Side-chain edits in a minibinder against a Bacteroidota adenylate kinase

A leucine near the C-terminus of the target, adenylate kinase from Bacteroidota, offered a hydrophobic surface in a site that also held a proline, a short strand and several charged residues. The binder was a 63-residue minibinder that met this site with two helices. All structures and effects on binding were computed, and none was measured in a laboratory.

Target sequence: MKILIIGASGAGTTTLGQTLAQHTSYTHLDVDNYYWKPTKPSFQEKMPLAKRNQKLTADFNCLPKVIVSGSLISWGNEWLQAFDLVVFLYLPQKTRMERLRQREIQRHGEALHTHALIRQTSQAFLEWAAQYDDPNFTGRSLAVHQQWLQKLACPVLRLKGAIELEQKVIKVMALME

Starting binder: QRPSTPEEDREAARAFLRFYRRARRLAARIRALGPSGASAAQYQELKRLNEIVAALLRFLQGD

Backbone model:
Amino acid sequence: MKILIIGASGAGTTTLGQTLAQHTSYTHLDVDNYYWKPTKPSFQEKMPLAKRNQKLTADFNCLPKVIVSGSLISWGNEWLQAFDLVVFLYLPQKTRMERLRQREIQRHGEALHTHALIRQTSQAFLEWAAQYDDPNFTGRSLAVHQQWLQKLACPVLRLKGAIELEQKVIKVMALME
Amino acid sequence: QRPSTPEEDREAARAFLRFYRRARRLAARIRALGPSGASAAQYQELKRLNEIVAALLRFLQGD
């Protein structure tokens, strides 16, 4: 079975994908690992669409038991029919933004108060992420995710991201081959 | 609506796998036969199986 886990930043998609792979014989592929060129430091330069699609597709096709976490909406229509099950995690804006804010504190610590560039970059990310639930936001939004989910040929399991990780794992594992 | 019990969730998940596997096998047969070889009854049965799978997922979501 091939599974996609999708949701907003802060919804817990990567954590769920990693945890499912740890408890099963499934391999976890994180879309972010294909989106960026493998530079030092990381996250500096985007991989071109054709190359990231080629690499992800090659790895994906070799794995009969695979969990992909992340958004593939802009990667091409071939992904609409690639999965046997899609899991959508939804977390209400208030709870999701609190988790993202706490994650930024854990990631950067005192640098959020003492380093102007880190503070400004973190604040810009949080402001961008808060727009997910805005029906007028034209970027990667809840509305865009819902429209894409309606085009899928496979079953879609919708989970509240606020439930405990263990409960999310139990629910998804019960549906896995 | 009232929360489902753990036993109801386990039964629904087992039913999901049964109907999902049936739907997958039927879809493969339809593909192998092609549009001119597959019957209207086979397409109707695939639609029915997919509707059952969707209903089981809605139950498991807690909607």
């Amino acid at each position: 079975m091939k599974i996609l886990i999708i949701g907003a930043s802060g919804a817990g998609t990567t954590t769920l994908g990693q945890t499912l792979a740890q408890h099963t014989s499934y391999t976890h592929l994180d879309v972010d690992n294909y989106y960026w060129k493998p530079t030092k430091p990381s996250f500096q330069e985007k991989m071109p669409l054709a190359k990231r699609n080629q690499k992800l597709t090659a790895d994906f096709n070799c794995l009969p038991k695979v969990i992909v976490s992340g958004s593939l909406i802009s990667w091409g229509n071939e992904w609409l029919q690639a999965f046997d099950l899609v899991v959508f995690l939804y977390l209400p804006q208030k709870t999701r933004m609190e988790r993202l804010r706490q994650r930024e504190i854990q990631r950067h610590g005192e640098a959020l108060h003492t380093h102007a560039l880190i503070r400004q970059t973190s604040q810009a990310f949080l402001e961008w992420a808060a727009q997910y639930d805005d029906p007028n936001f034209t970027g990667r939004s809840l509305a865009v995710h819902q429209q894409w989910l309606q085009k899928l040929a496979c079953p879609v399991l919708r989970l509240k991201g606020a439930i405990e990780l263990e409960q999310k794992v139990i629910k998804v594992m019960a549906l896995m081959e | 609506q009232r929360p489902s019990t753990p036993e109801e969730d386990r039964e629904a998940a087992r039913a999901f796998l049964r109907f999902y596997r049936r739907a997958r096998r039927l879809a493969a047969r339809i593909r192998a036969l092609g549009p001119s070889g597959a019957s209207a009854a086979q397409y109707q049965e695939l639609k029915r199986l997919n509707e059952i799978v969707a209903a089981l997922l809605r139950f498991l979501q807690g909607d």

On binder helix 1, F16 and L17 lay against that leucine, target L175, and F16 also reached target P155. Binder A13 touched target A174, binder Y20 met target M1 and D84, and binder R21 and R24 formed salt bridges with target E177. From helix 2, V53 and L57 rested on target P155, while L60 and Q61 hydrogen-bonded to target K171 and R158, respectively. Each mutant was made from and compared with the incumbent, the best design up to that point.

With R10->E and Y20->F included, the binder was predicted to track the incumbent closely. Binder position 10 had no lasting target contact with either charge. F20 kept the tyrosine's packing against target M1 and D84 but, lacking a hydroxyl, lost the hydrogen bond to D84. The pair was not kept.

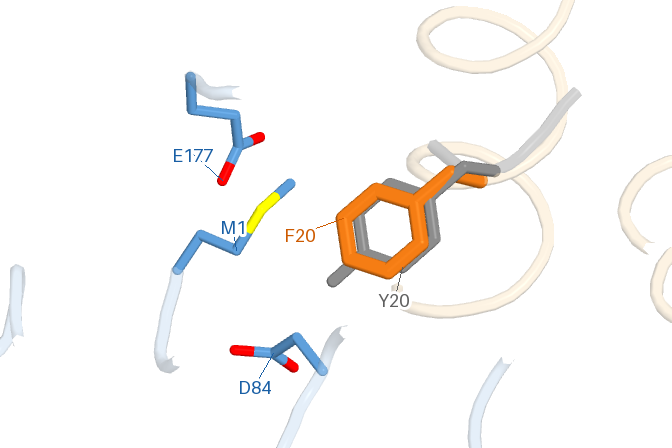
Y20->F beside target M1, D84 and E177, with the old side chain in gray, the new one in orange and target residues in blue. The close-ups each come from a single predicted structure, whose polar contacts are dashed; the discussion ignores those that don't recur across predictions.

The A13->P mutant was expected to bind far less strongly. The alanine had rested against target A174, and the mutant could not be placed reliably on the target. Proline lacks the amide hydrogen that a helix uses for backbone bonding, so it may have distorted helix 1.

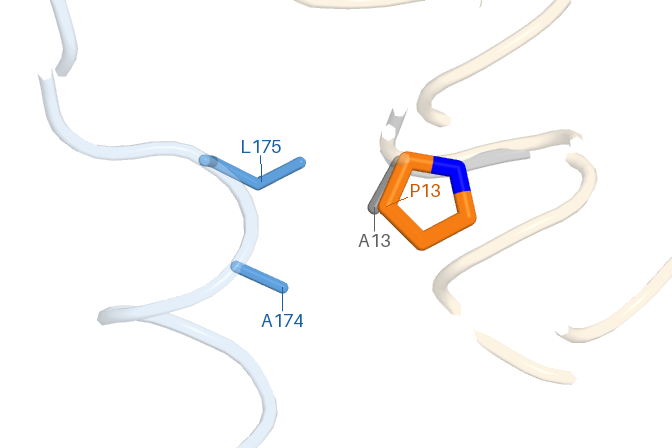
A13->P beside target A174 and L175.

Against the target, the L17->F form was predicted to perform worse than the incumbent. The binder's leucine had nestled against target L175, whereas the mutant had no dependable binding arrangement. Since both side chains are hydrophobic, the size or flat shape of the ring was the likelier difficulty.

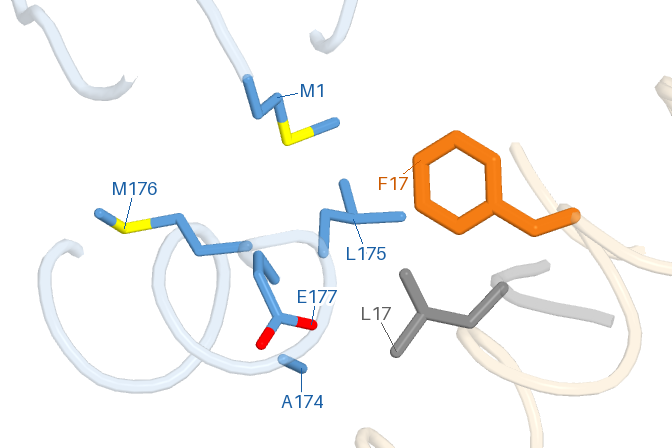
L17->F near target M1, L175, M176 and E177.

Under Y20->F alone, modelled binding was better, and this mutant became the incumbent. The ring still lay against target M1 and D84, without the hydrogen bond to D84. That bond may not have repaid the cost of stripping water from the hydroxyl and carboxylate. The comparison also suggested that R10->E had offset the gain earlier, although the contacts did not show how.

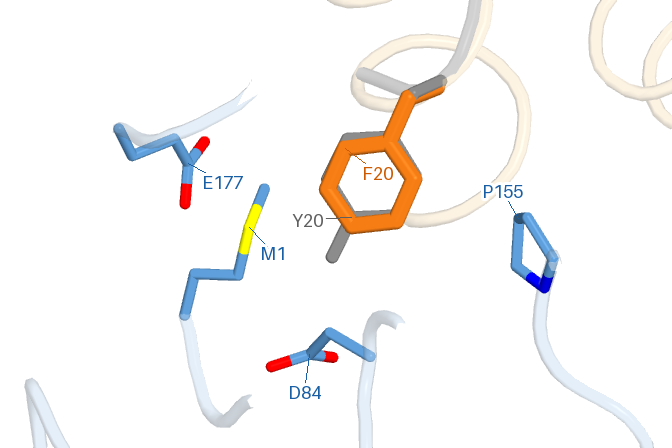
Y20->F beside target M1, D84, P155 and E177.

For F16->W, predicted affinity was sharply down. The tryptophan retained the phenylalanine's contacts with target P155 and L175 and added target L85. The contacts alone therefore did not explain the loss, though the larger indole may have fitted this hydrophobic patch awkwardly.

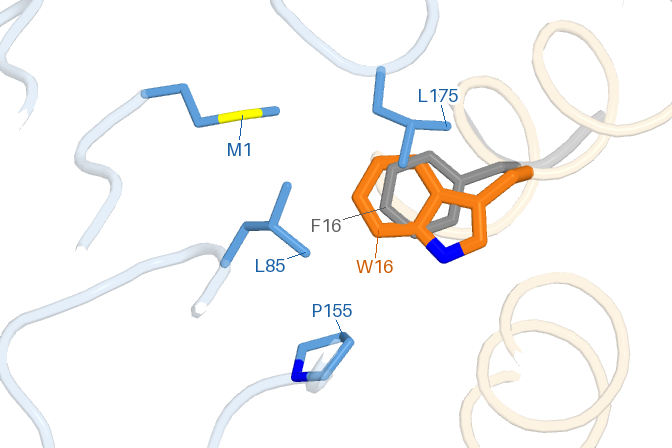
F16->W among target M1, L85, P155 and L175.

Computationally, the binder carrying A55->R bound comparably to the incumbent. Neither residue at this helix 2 position engaged the target consistently, which probably explained why a long, charged side chain made so little difference. The edit was not carried forward.

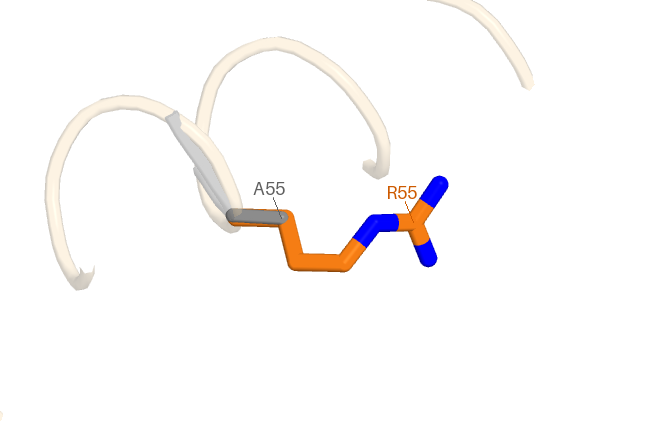
A55->R, with no target residue near enough to be drawn.

With L17->Y and L57->K included, the binder was predicted to underperform the incumbent badly. Both leucines had touched target L175, and L57 had also covered target P155, V156 and L157. The mutant sat elsewhere, with Y17 against target Q120 and A124, and K57 against target S9 and W128 and salt-bridged to target D32. Burying polar groups in the original hydrophobic patch was probably too costly.

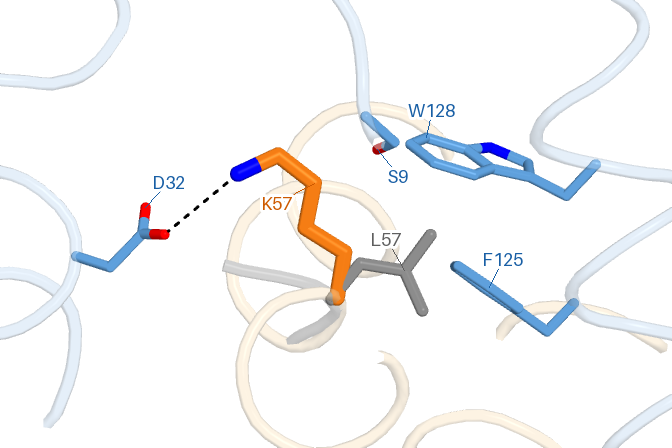
L57->K near target S9, D32, F125 and W128, with the old binder laid onto the new pose.

The R24->H mutant was expected to bind much more weakly. The arginine had paired with target E177, and with histidine no well-defined complex emerged. Shorter and mostly uncharged at neutral pH, histidine was probably unable to maintain that salt bridge.

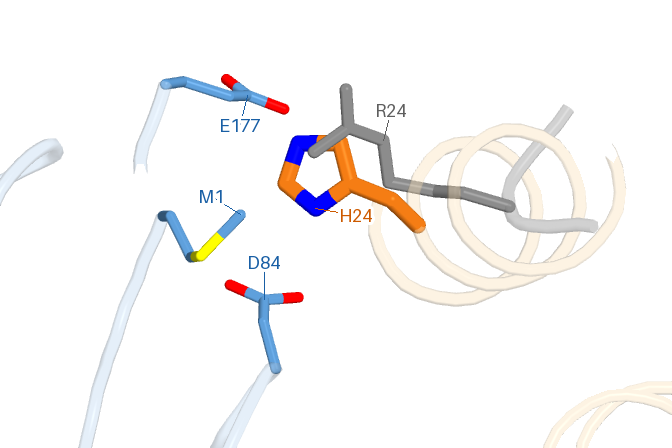
R24->H near target M1, D84 and E177.

Against the target, the F16->Y form performed far worse than the incumbent in the prediction. The phenylalanine had lain on target P155 and L175, but the mutant's placement was uncertain. The added hydroxyl may have lacked a partner in these nonpolar surroundings. Together with the tryptophan result, this suggested a space closely matched to a plain phenyl ring.

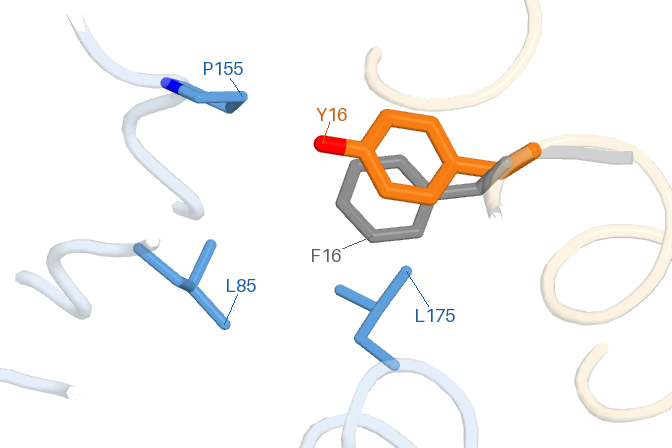
F16->Y among target L85, P155 and L175.

Under L17->Y alone, computed binding was far worse. The leucine's contact with target L175 gave way to no credible binding mode. Both aromatic replacements had now fared poorly at binder position 17, consistent with a need for a smaller, aliphatic side chain.

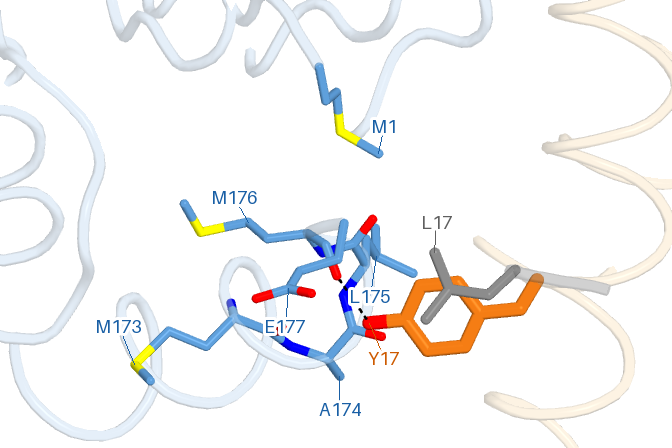
L17->Y near target M1, A174, L175 and E177.

For R24->Y with L57->I, predicted affinity fell steeply. The original residues had supplied a salt bridge to target E177 and packing on target P155, V156, L157 and L175, and the mutant found no trustworthy position. Tyrosine removed the charge, while isoleucine moved the side-chain branch toward the backbone. The lost charge might have sufficed, so the effect of isoleucine remained unknown.

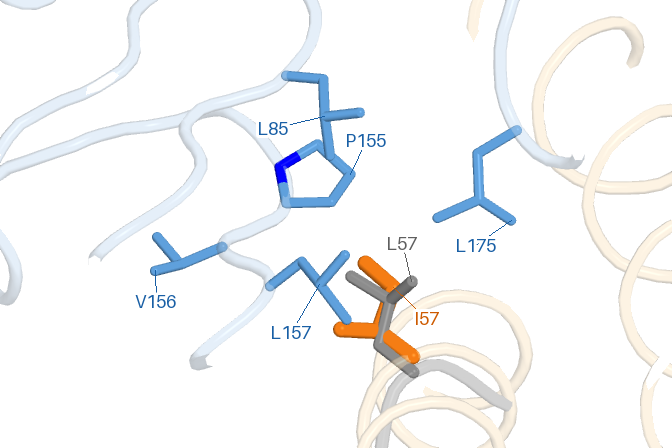
L57->I near target P155, V156, L157 and L175, with the mutant laid onto the earlier design's pose.

Computationally, the binder carrying R24->W and L57->F bound very unfavorably compared with the incumbent. Its position on the target was unresolved. Target E177 was again denied a positive partner, and a rigid ring may have crowded the surface around target P155 and V156 where the leucine had fitted. The two effects could not be separated.

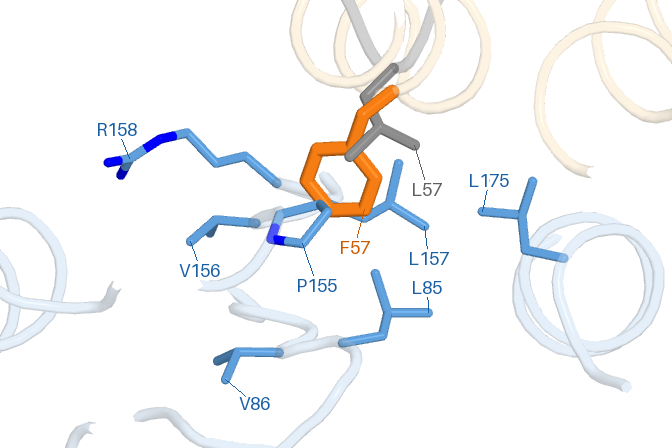
L57->F near target L85, P155, V156 and L175, with the mutant laid onto the earlier design's pose.

With Q61->N and D63->K included, the binder was predicted to fall far short of the incumbent. Binder Q61 had lain against target R158 and hydrogen-bonded to its backbone, while D63, at the binder's tail, only grazed target K160. No reliable complex was obtained. Asparagine may have been too short to reach the strand, or the new lysine may have been repelled by target K160.

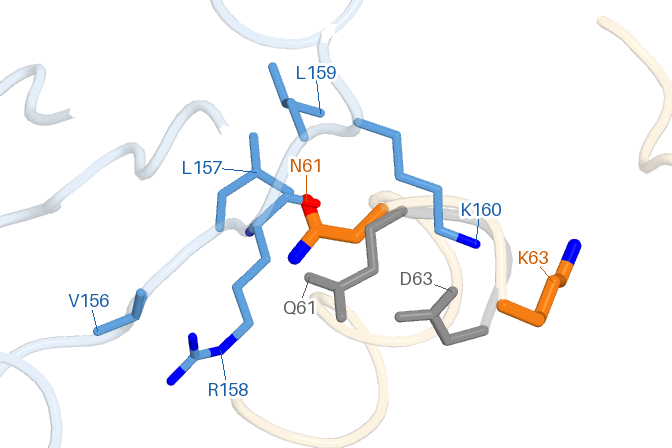
Q61->N and D63->K along target V156 to K160, with the mutant laid onto the earlier design's pose.

The mutant with L57->Y and L60->Q was expected to bind less strongly. Binder L57 had occupied the patch around target P155, and L60 had made a backbone hydrogen bond to target K171. The binder now relocated, with Y57 against target S9 and W128 and Q60 just brushing target R107 and T121. A more polar helix 2 face presumably suited the original site less well, though neither edit was tried alone.

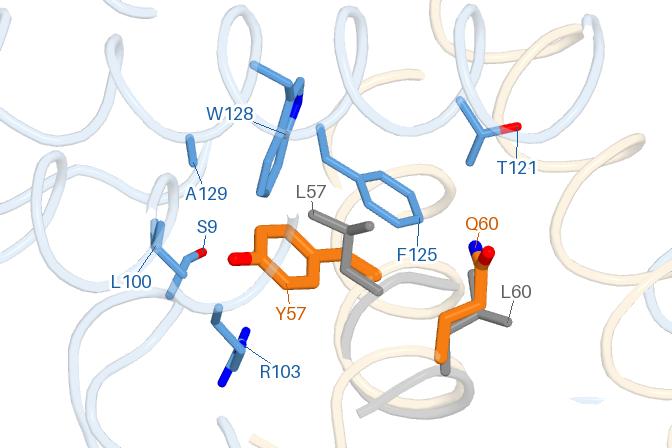
L57->Y and L60->Q near target S9, T121 and W128, with the old binder laid onto the new pose.

Against the target, the form with A13->Y and L60->W was predicted to perform far worse than the incumbent. The original residues had sat at target A174 and K171, on one face of a helix, and the mutant could not be positioned with any certainty. Either large ring could have held the binder away from that helix.

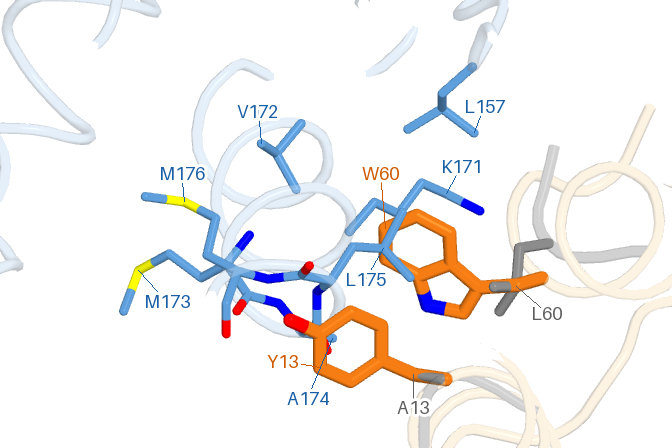
A13->Y and L60->W near target L157, K171, A174 and L175, with the mutant laid onto the earlier design's pose.

Under A13->G and L60->I, predicted binding was far better, and both edits were kept. Binder I60 preserved the backbone hydrogen bond to target K171 and added packing against target L157, K171 and L175. Binder G13 only skimmed target A174 and L175, where alanine had pressed on A174. Elsewhere, binder S4 gained a hydrogen bond and D9 a salt bridge, both to target K171, and binder P6 met target I170. Removing the methyl group may have let helix 1 settle closer while isoleucine filled the hydrophobic surface, but neither edit could be credited separately.

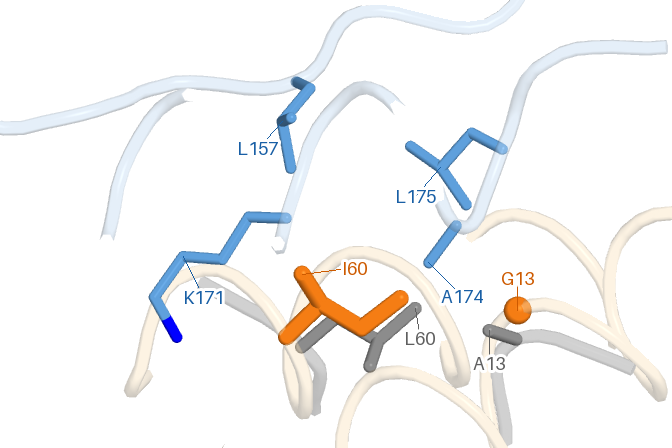
A13->G and L60->I beside target L157, K171, A174 and L175.

The best design overall carried A13->G, Y20->F and L60->I. It was predicted to bind far better than the starting binder, through an interface modelled with confidence.

Final binder: QRPSTPEEDREAGRAFLRFFRRARRLAARIRALGPSGASAAQYQELKRLNEIVAALLRFIQGD

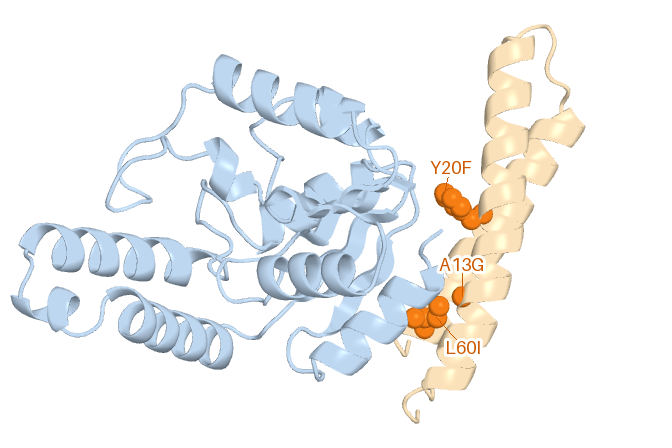
The final complex, with the target in pale blue, the binder in pale orange and side chains that differ from the start as orange spheres.

The predictions favored a closely fitted hydrophobic core over target P155, L157 and L175, supplied by binder F16, L17, V53, L57 and I60, and phenylalanine over tyrosine at binder position 20. Glycine at binder position 13 was favored in combination with I60. Around this core, the preferred design offered R21 and R24 to target E177, Q61 to the backbone of target R158, and S4 and D9 to target K171. The binder edits to avoid were proline at 13, enlarged or hydroxylated rings at 16, aromatics at 17 and replacement of the arginine at 24. On the weaker evidence of paired edits, the predictions also disfavored large rings at 13, 57 and 60, polar residues at 57 and 60, and a shorter amide at 61 together with lysine at 63.